# Minibinder variants against a Gemmatimonadota DUF4402 protein

The target was a DUF4402 domain-containing protein from unclassified Gemmatimonadota.

Target sequence: MSRPRLVAVLLLGLLVPRPGLSQGVGGSVGIDANVIGPVLTITTLSNLNFGSVPKGVATTVQPTAAGAGAWQIQGSKNANVTITFVLPALLTNIQALPGSTMPVSFGATSARWNRATNNVAGATAFDPSGGTTGKLGPPANPYIYLWIGGTVTPAATAKPGVYTGTIIVTIAYL

Starting binder sequence: SEERIENSKAYLAQFYNNPDLPFSEEEKEKVGRGHLALFMKAYAGDPELLKLLEELSEEYEEFVEERRRERRRRQQ

Predicted complex (target, then binder):
């Protein structure tokens, strides 16, 4: 029994966003050629943006805030999925000197998910470091929406400039 | 349910071996562990599935260790 198409479908069903999410582009690339099983698509709606951050002052973006990162996941209606993140520990200054960094952290309620609709206020909070399970919406809205905030803690001596990092989200069917 | 476990195993192996994904080897290892932990949590109420998932987790760690040994051999 040949399995090469099933293998390709499984690998293609877990496509992840590109690096650069905290200032740049977060996103997903769905590659779907000759798919045998269900496909997951991840679309970046917003990047996590801390705005201007004063030196020596911790700055938090809540997942409910306008600056939160956000994604739409589309897949098989009513399906259960697992959702994990690869979270950075540091943001890196791209304009001053190589190696200048700023800590970034994520707390127990820094992420939210919602079934079917883009409603962060009604969404379920979770710790992005542990991930979560979720459920895709019904046929009319076969989506999950995700939001992520966090905290940056620049040193009092932090060099000025733009600091970036990458949040990668991965999804698998249960 | 054995079929679901075998599909998860095939998925993790192929995810790990896919050179087109924008992950370091360390990131690939972490992603696989994260999904396995969530699978075990989701199926905690099914002792047979949980046992199979624990076996899969052990196989995954052996696979990861073998990949690390291969990388060391290529580096001398």
């Amino acid at each position: 029994m040949s399995r090469p198409r099933l293998v390709a479908v499984l690998l293609l069903g877990l496509l992840v966003p590109r690096p650069g999410l905290s200032q740049g582009v977060g996103g997903s690339v769905g590659i779907d050629a000759n798919v045998i099983g269900p496909v997951l698509t991840i679309t970046t709606l917003s990047n996590l943006n801390f705005g201007s951050v004063p030196k020596g002052v911790a700055t938090t973006v809540q997942p409910t805030a306008a600056g939160a990162g956000a994604w739409q996941i589309q897949g098989s209606k009513n399906a259960n999925v697992t959702i994990t993140f690869v979270l950075p520990a540091l943001l890196t200054n791209i304009q001053a000197l190589p190696g200048s960094t700023m800590p970034v952290s994520f707390g127990a309620t820094s992420a939210r998910w919602n079934r079917a609709t883009n409603n962060v206020a009604g969404a379920t909070a979770f710790d992005p470091s542990g991930g979560t399970t979720g459920k895709l919406g019904p046929p009319a809205n076969p989506y999950i929406y995700l939001w992520i905030g966090g905290t940056v803690t620049p040193a009092a001596t932090a060099k000025p400039g733009v600091y970036t990092g990458t949040i990668i989200v991965t999804i698998a069917y249960l | 349910s054995e079929e679901r476990i075998e599909n998860s195993k095939a998925y993790l192996a192929q995810f790990y071996n896919n050179p087109d994904l924008p992950f370091s080897e360390e990131e690939k290892e972490k992603v696989g562990r994260g999904h396995l932990a969530l699978f075990m949590k989701a199926y905690a109420g099914d002792p047979e599935l949980l046992k199979l998932l624990e076996e899969l987790s052990e196989e995954y760690e052996e696979f990861v260790e073998e990949r690390r040994r291969e990388r060391r051999r290529r580096q001398q």

All structures and binding outcomes described here were predicted computationally, and none was measured.

## 1. Mutant L38R

In helix 2 of the starting binder, L38 lay against target T82, G131 and T132. With L38R in place, predicted binding fell, and the starting design remained the current lead. The mutant could not be placed reliably on the target. A long, charged arginine may have suited this uncharged patch less well than leucine.

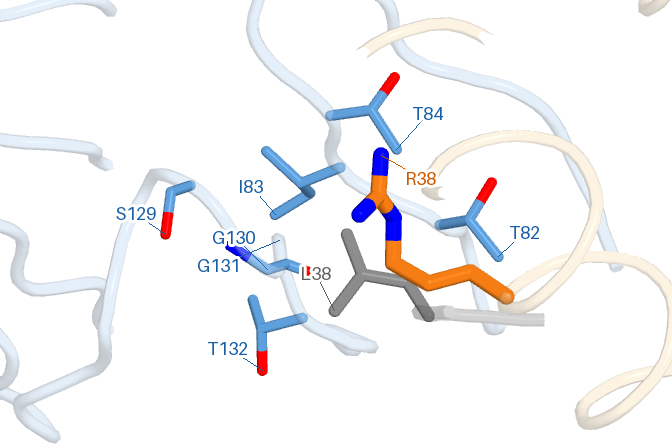
Binder edit L38R near target T82, G131 and T132, with the old side chain gray, the new one orange and target residues blue. Each close-up shows one of several predicted models, with close polar atoms joined by dashes; only those that persist from model to model count as bonds in the text.

## 2. Mutant R4V/Y11F

In binder helix 1, R4 hydrogen-bonded to the backbone of target L174, and Y11 touched target A172. Once R4V and Y11F were introduced, binding was expected to increase, and this mutant became the current lead.

The binder shifted, leaving V4 without a stable contact and F11 against target I36, T170 and A172. Binder Q14 gained target I36 and binder F23 gained target V86, while binder V31 and H35 lost target T170 and T82, respectively. Removing the tyrosine hydroxyl may have favored nonpolar packing, although neither edit was tested alone.

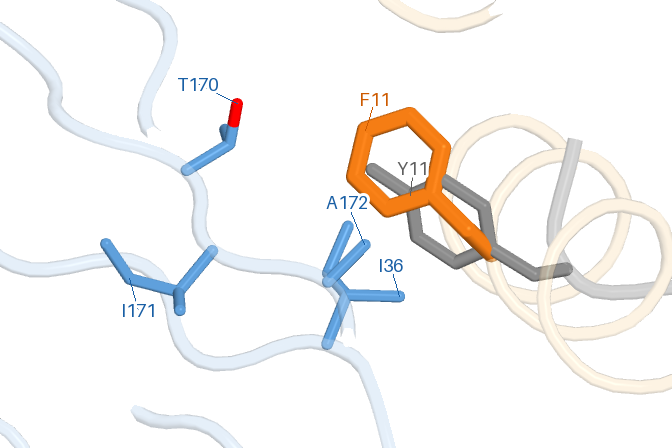
Y11F beside target I36, T170 and A172, with the earlier binder superposed on the new pose.

## 3. Mutant Y43N

Binder Y43, in helix 2, rested on L174, the last residue of the target chain. For the Y43N mutant, modelled binding deteriorated, and the edit was dropped. No dependable pose emerged. The short, polar asparagine probably could not cover the leucine as an aromatic ring did.

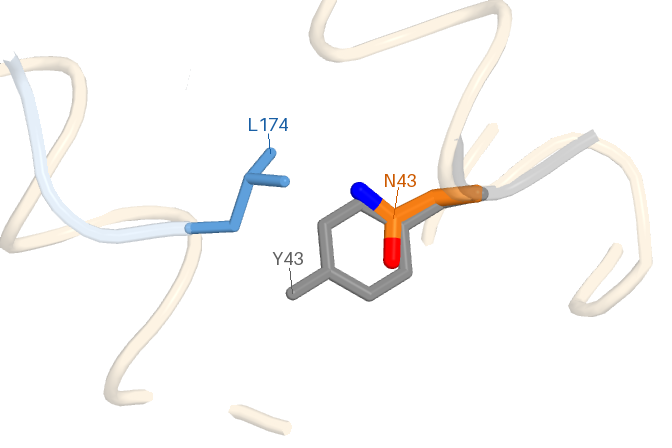
Y43N overlaid on the earlier pose, next to target L174.

## 4. Mutant A42K

The neighboring binder residue, A42, also touched target L174. A42K gave far weaker predicted binding than the current lead, which was retained. The bound arrangement was uncertain, but a large, charged lysine may have been hard to accommodate where a methyl group had met the leucine.

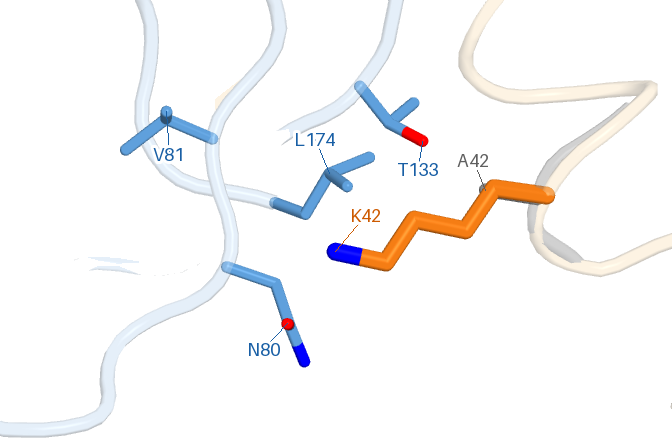
A42K overlaid on the earlier pose, near target N80, T133 and L174.

## 5. Mutant L38F/F39L

In binder helix 2, L38 contacted target T82, G131 and T132, and F39 contacted target T82 and L174. Together, L38F and F39L appeared to impair computed binding severely and were discarded. The complex had no well-defined pose. Swapping the residues preserved overall hydrophobicity, which suggested that shape mattered, but either edit could have been responsible.

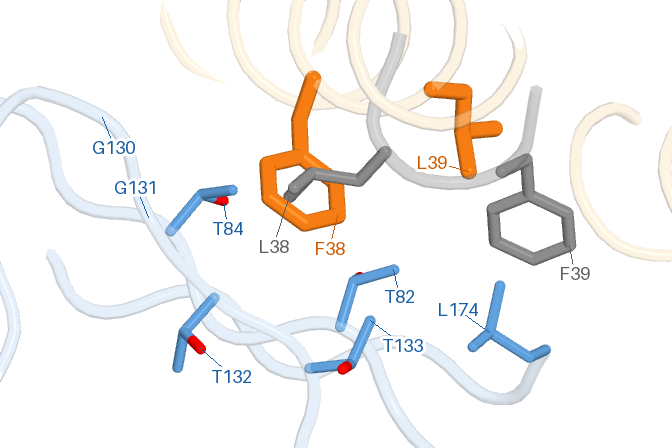
L38F and F39L with target T82, G131, T132 and L174.

## 6. Mutant F15L/F23L

Binder F15, in helix 1, touched target I36, and F23, in the following loop, touched target V86 and I168. Versus the current lead, the F15L/F23L mutant was predicted to be the stronger binder, and both edits were carried forward.

In the altered pose, L15 made no lasting contact and L23 kept only target I168. Binder F11 and Q14 also lost target I36. These losses did not explain the gain, which could not be assigned to either edit.

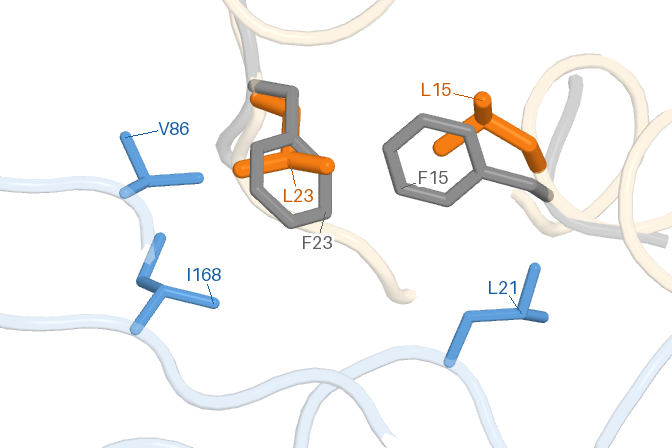
F23L and F15L with target L21, V86 and I168, the earlier binder superposed on the new pose.

## 7. Mutant N7F/L21K

Binder N7, in helix 1, only grazed target Y173 and L174, while binder L21, in the loop, had no consistent partner. With N7F and L21K in place, predicted binding fell sharply, so the current lead stood. No reliable complex was obtained. Extra bulk near the end of the target chain or a new charge in the loop could each have contributed.

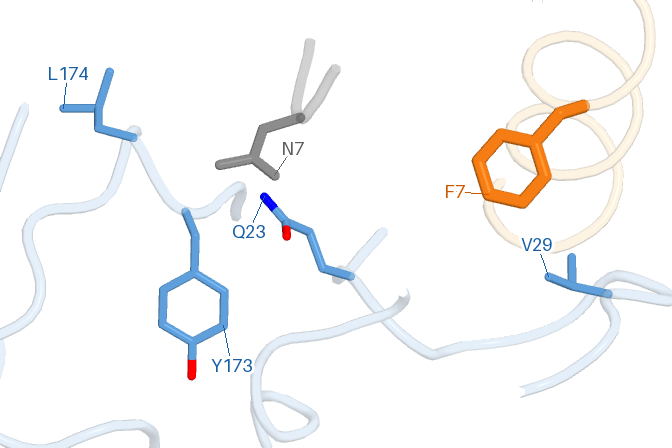
N7F overlaid on the earlier pose, with target Q23, V29, Y173 and L174.

## 8. Mutant N7T/L23F

N7T changed the binder residue that brushed target Y173 and L174, and L23F restored phenylalanine where leucine met target I168. Binding of this mutant was expected to decrease relative to the current lead, and neither edit was kept.

The binder moved, with T7 skimming target Y173 and F23 lying on target N34 and I168. Binder F11, L15 and L21 all gained target I36. The added contacts thus offered no explanation for the decline.

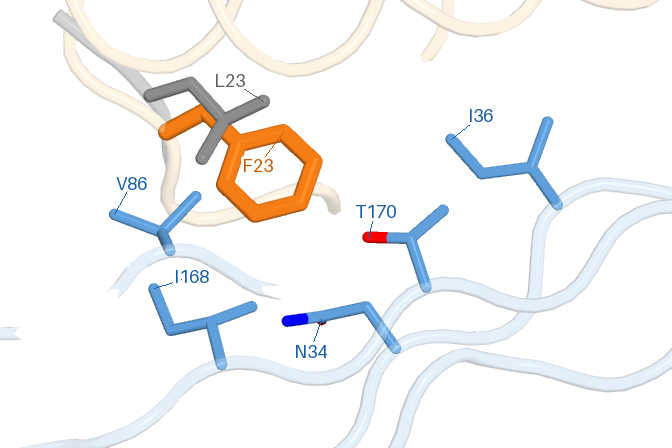
L23F among target N34, I36, V86 and I168.

## 9. Mutant A42K in the F15L/F23L background

A42K was tested again in the current lead, where binder A42 still touched target L174. For this mutant, modelled binding deteriorated, and alanine was retained.

K42 kept the contact with target L174 in a shifted pose. Binder F11 and Q14 reached target I36, and binder L21 reached target N34. These contacts did not account for the loss, but the results in both backgrounds suggested that the site preferred a small, uncharged residue to lysine.

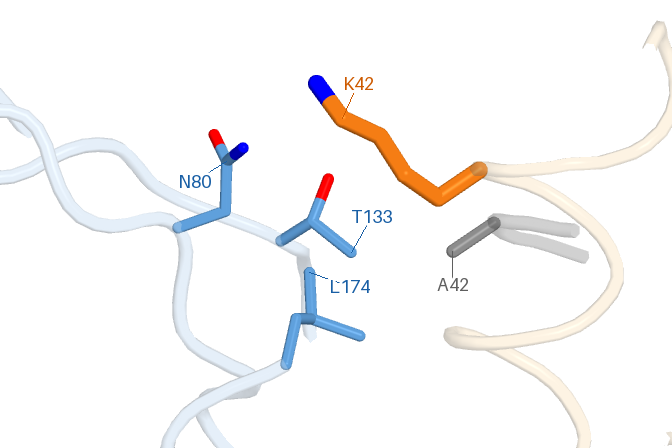
A42K beside target N80, T133 and L174.

## 10. Mutant L23P

Binder L23 sat against target I168. L23P left predicted binding far below that of the current lead and was not adopted. The binder's position could not be established. Proline restricts the backbone and has less reach than leucine, so it may have distorted the loop or given up the hydrophobic contact.

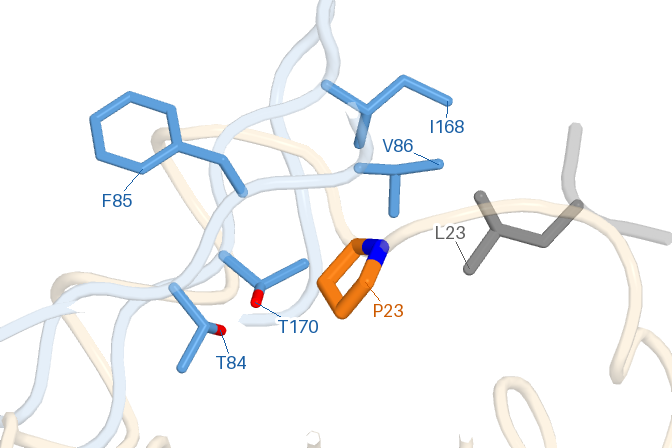
L23P overlaid on the earlier pose, near target V86, I168 and T170.

## 11. Mutant L21E/E27D

Binder L21 had no persistent target contact, whereas E27, in helix 2, leaned on target V86. L21E with E27D appeared to impair computed binding greatly, and the pair was set aside. No trustworthy pose resulted. Aspartate may have been too short to reach the valine, or charge at binder position 21 may have been unfavorable, as was also possible in mutant 7.

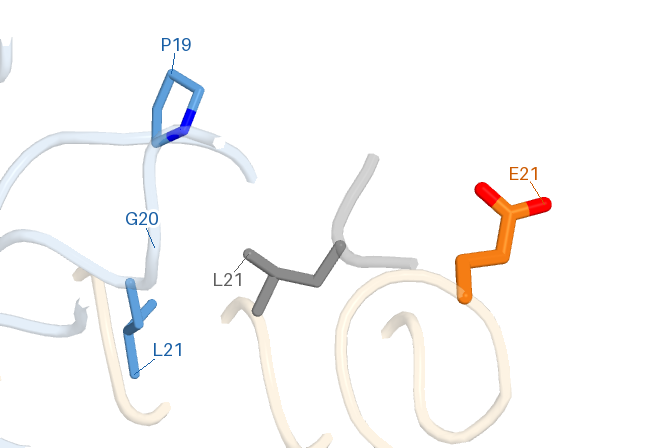
Binder edit L21E overlaid on the earlier pose, near target P19, G20 and L21.

## 12. Mutant L15Y

Binder L15, in helix 1, did not consistently touch the target. Versus the current lead, the L15Y mutant was predicted to be a much weaker binder, and leucine stayed. Its placement was unresolved, so contacts gave no explanation. A bulky ring with a polar hydroxyl may have disturbed the binder's own packing or its approach to the target.

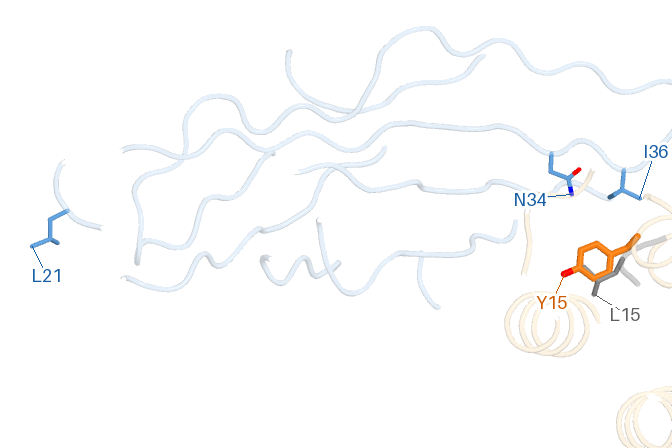
L15Y with target L21, N34 and I36.

## 13. Mutant Y43H

Binder Y43 still lay on target L174. With Y43H in place, predicted binding fell, and the current lead was unchanged.

H43 made only glancing contact with target L174. As the pose adjusted, binder F11 gained target I36, binder L21 gained target N34, and binder Q14 hydrogen-bonded to the backbone of target G37. Like asparagine, the smaller, more polar histidine probably covered the leucine less well than tyrosine.

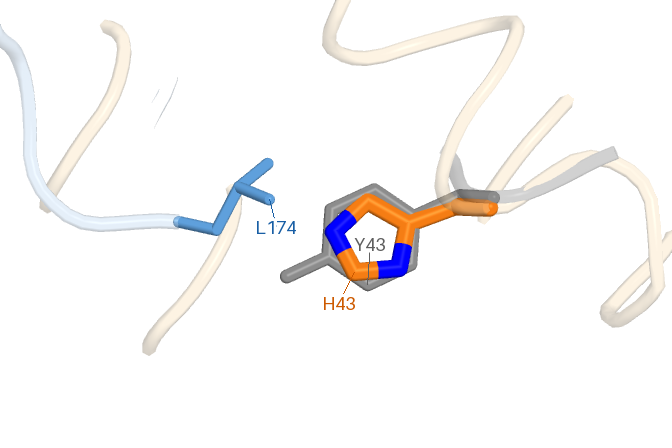
Y43H next to target L174.

## 14. Mutant Y60F

Binder Y60, in helix 3, had no regular contact with the target. Once Y60F was introduced, binding was expected to stay about level with the current lead, and the edit was not carried forward. The pose moved, but F60 also found no steady partner, suggesting that the hydroxyl mattered little to the interface.

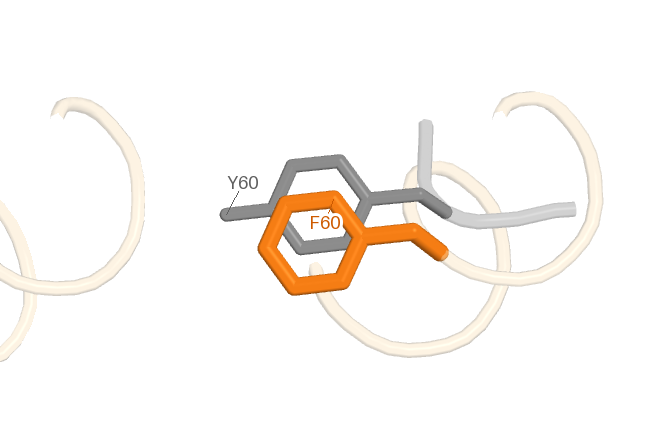
Y60F, with no target residue near enough to be drawn.

## 15. Mutant L23K/F39R

Binder L23 contacted target I168, and binder F39 contacted target T82 and L174. For the L23K/F39R mutant, modelled binding deteriorated markedly, and both edits were rejected. No clear binding mode was found. Each edit put a positive charge opposite an aliphatic target side chain, where burial was probably costly, although their effects could not be separated.

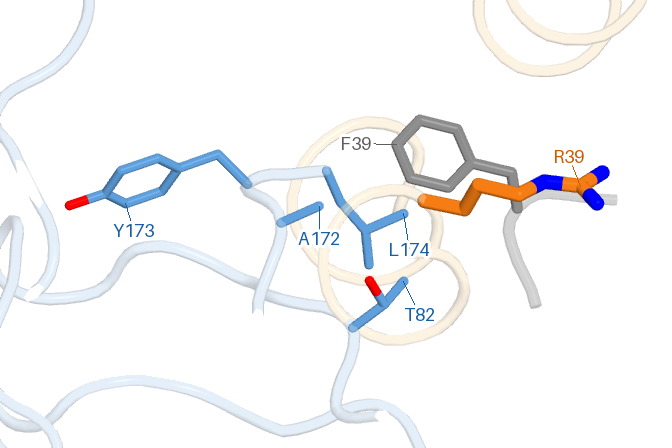
F39R overlaid on the earlier pose, near target T82, A172 and L174.

## 16. Mutant F39A

F39A removed the binder ring that lay against target T82 and L174. Predicted binding improved greatly, and this mutant became the current lead.

A39 scarcely reached those residues, and binder A42 lost target L174 as the binder repositioned. In exchange, binder V4 settled on target L174, while binder N7 met target Y173 and hydrogen-bonded to the backbone of target L174. The ring had plausibly acted as a spacer, and its removal let helix 1 engage the end of the target chain.

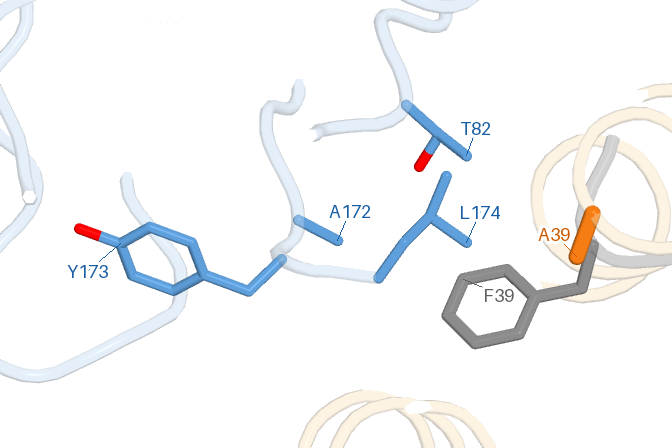
F39A with target T82, A172, Y173 and L174.

## 17. Mutant V4A/A39M

Binder V4 now rested on target L174, and binder A39 lightly touched target T82 and L174. V4A with A39M appeared to impair computed binding substantially, so the current lead was kept.

In the shifted pose, A4 only brushed target L174, while M39 pressed against target T82 and L174. Binder A42 regained target L174, binder N7 stopped packing against it, and binder L21 gained target N34. This partly reversed the preceding rearrangement, consistent with bulk at position 39 displacing helix 1, though shortening V4 could also have contributed.

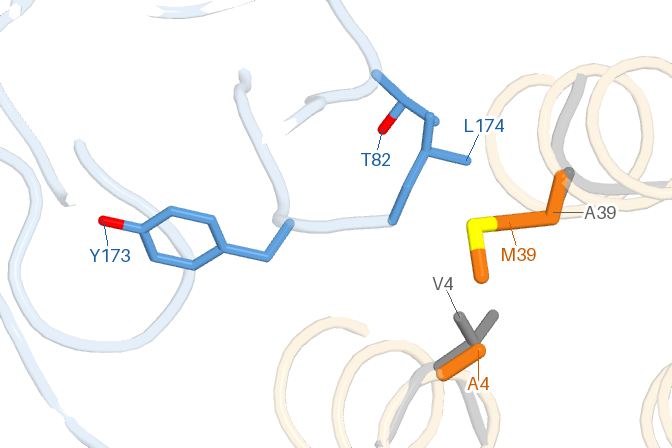
A39M and V4A near target T82, Y173 and L174, with the earlier binder superposed on the new pose.

## 18. Mutant H35Y

Binder H35, in helix 2, hydrogen-bonded to target T82 and touched both it and target L174. Versus the current lead, the H35Y mutant was predicted to be the weaker binder, and histidine was retained.

Y35 contacted target T82, A172 and L174, and its hydrogen bond went to the backbone of target Y173 instead. The compact histidine and its bond to the threonine probably fitted better than the longer tyrosine.

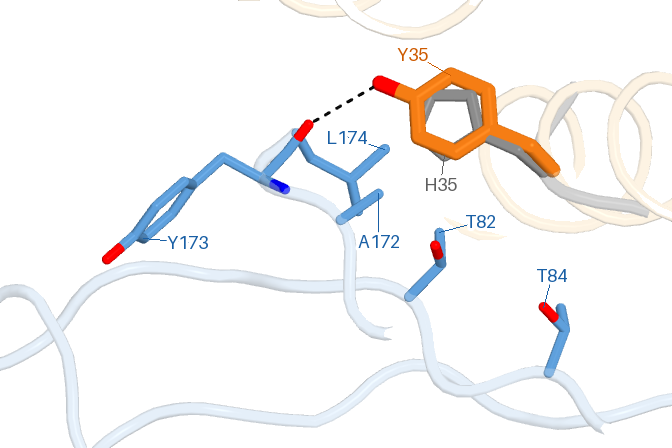
H35Y among target T82, A172, Y173 and L174.

## Final design and target preferences

Mutant 16 was the best design overall. It carried R4V, Y11F, F15L, F23L and F39A, had a confidently modelled interface, and was predicted to bind far better than the starting design.

Final binder sequence: SEEVIENSKAFLAQLYNNPDLPLSEEEKEKVGRGHLALAMKAYAGDPELLKLLEELSEEYEEFVEERRRERRRRQQ

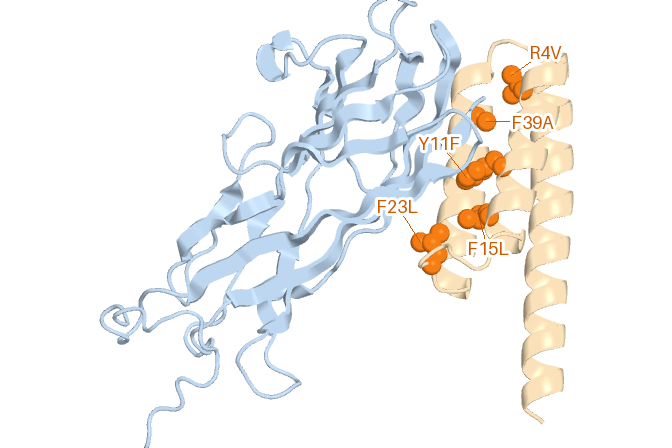
The final complex, with the target pale blue, the binder pale orange and side chains differing from the start as orange spheres.

The predictions favored mostly nonpolar side chains against the target's strands and its terminal L174. Binder V4 and Y43 lay on that leucine, binder F11 covered target I36, T170 and A172, and binder L38 covered target T82, G131 and T132. Binder L21, L23, E27 and V31 met target I36, I168, V86 and T170, respectively. Polar binder residues supplied hydrogen bonds: N7 to the backbone of target L174, Q14 to the backbone of target G37, and H35 to target T82.

Fit appeared to matter more than added contact. Single edits supported a small alanine at binder position 39 most strongly, along with histidine at 35 and a large aromatic residue at 43, whereas V4 and F11 were favored only in paired edits. The predictions argued against tyrosine at 15 or 35, proline at 23, arginine at 38, lysine at 42 and smaller polar residues at 43. Charge at 21, 23 or 39 also looked unfavorable, although it was only tested alongside another edit.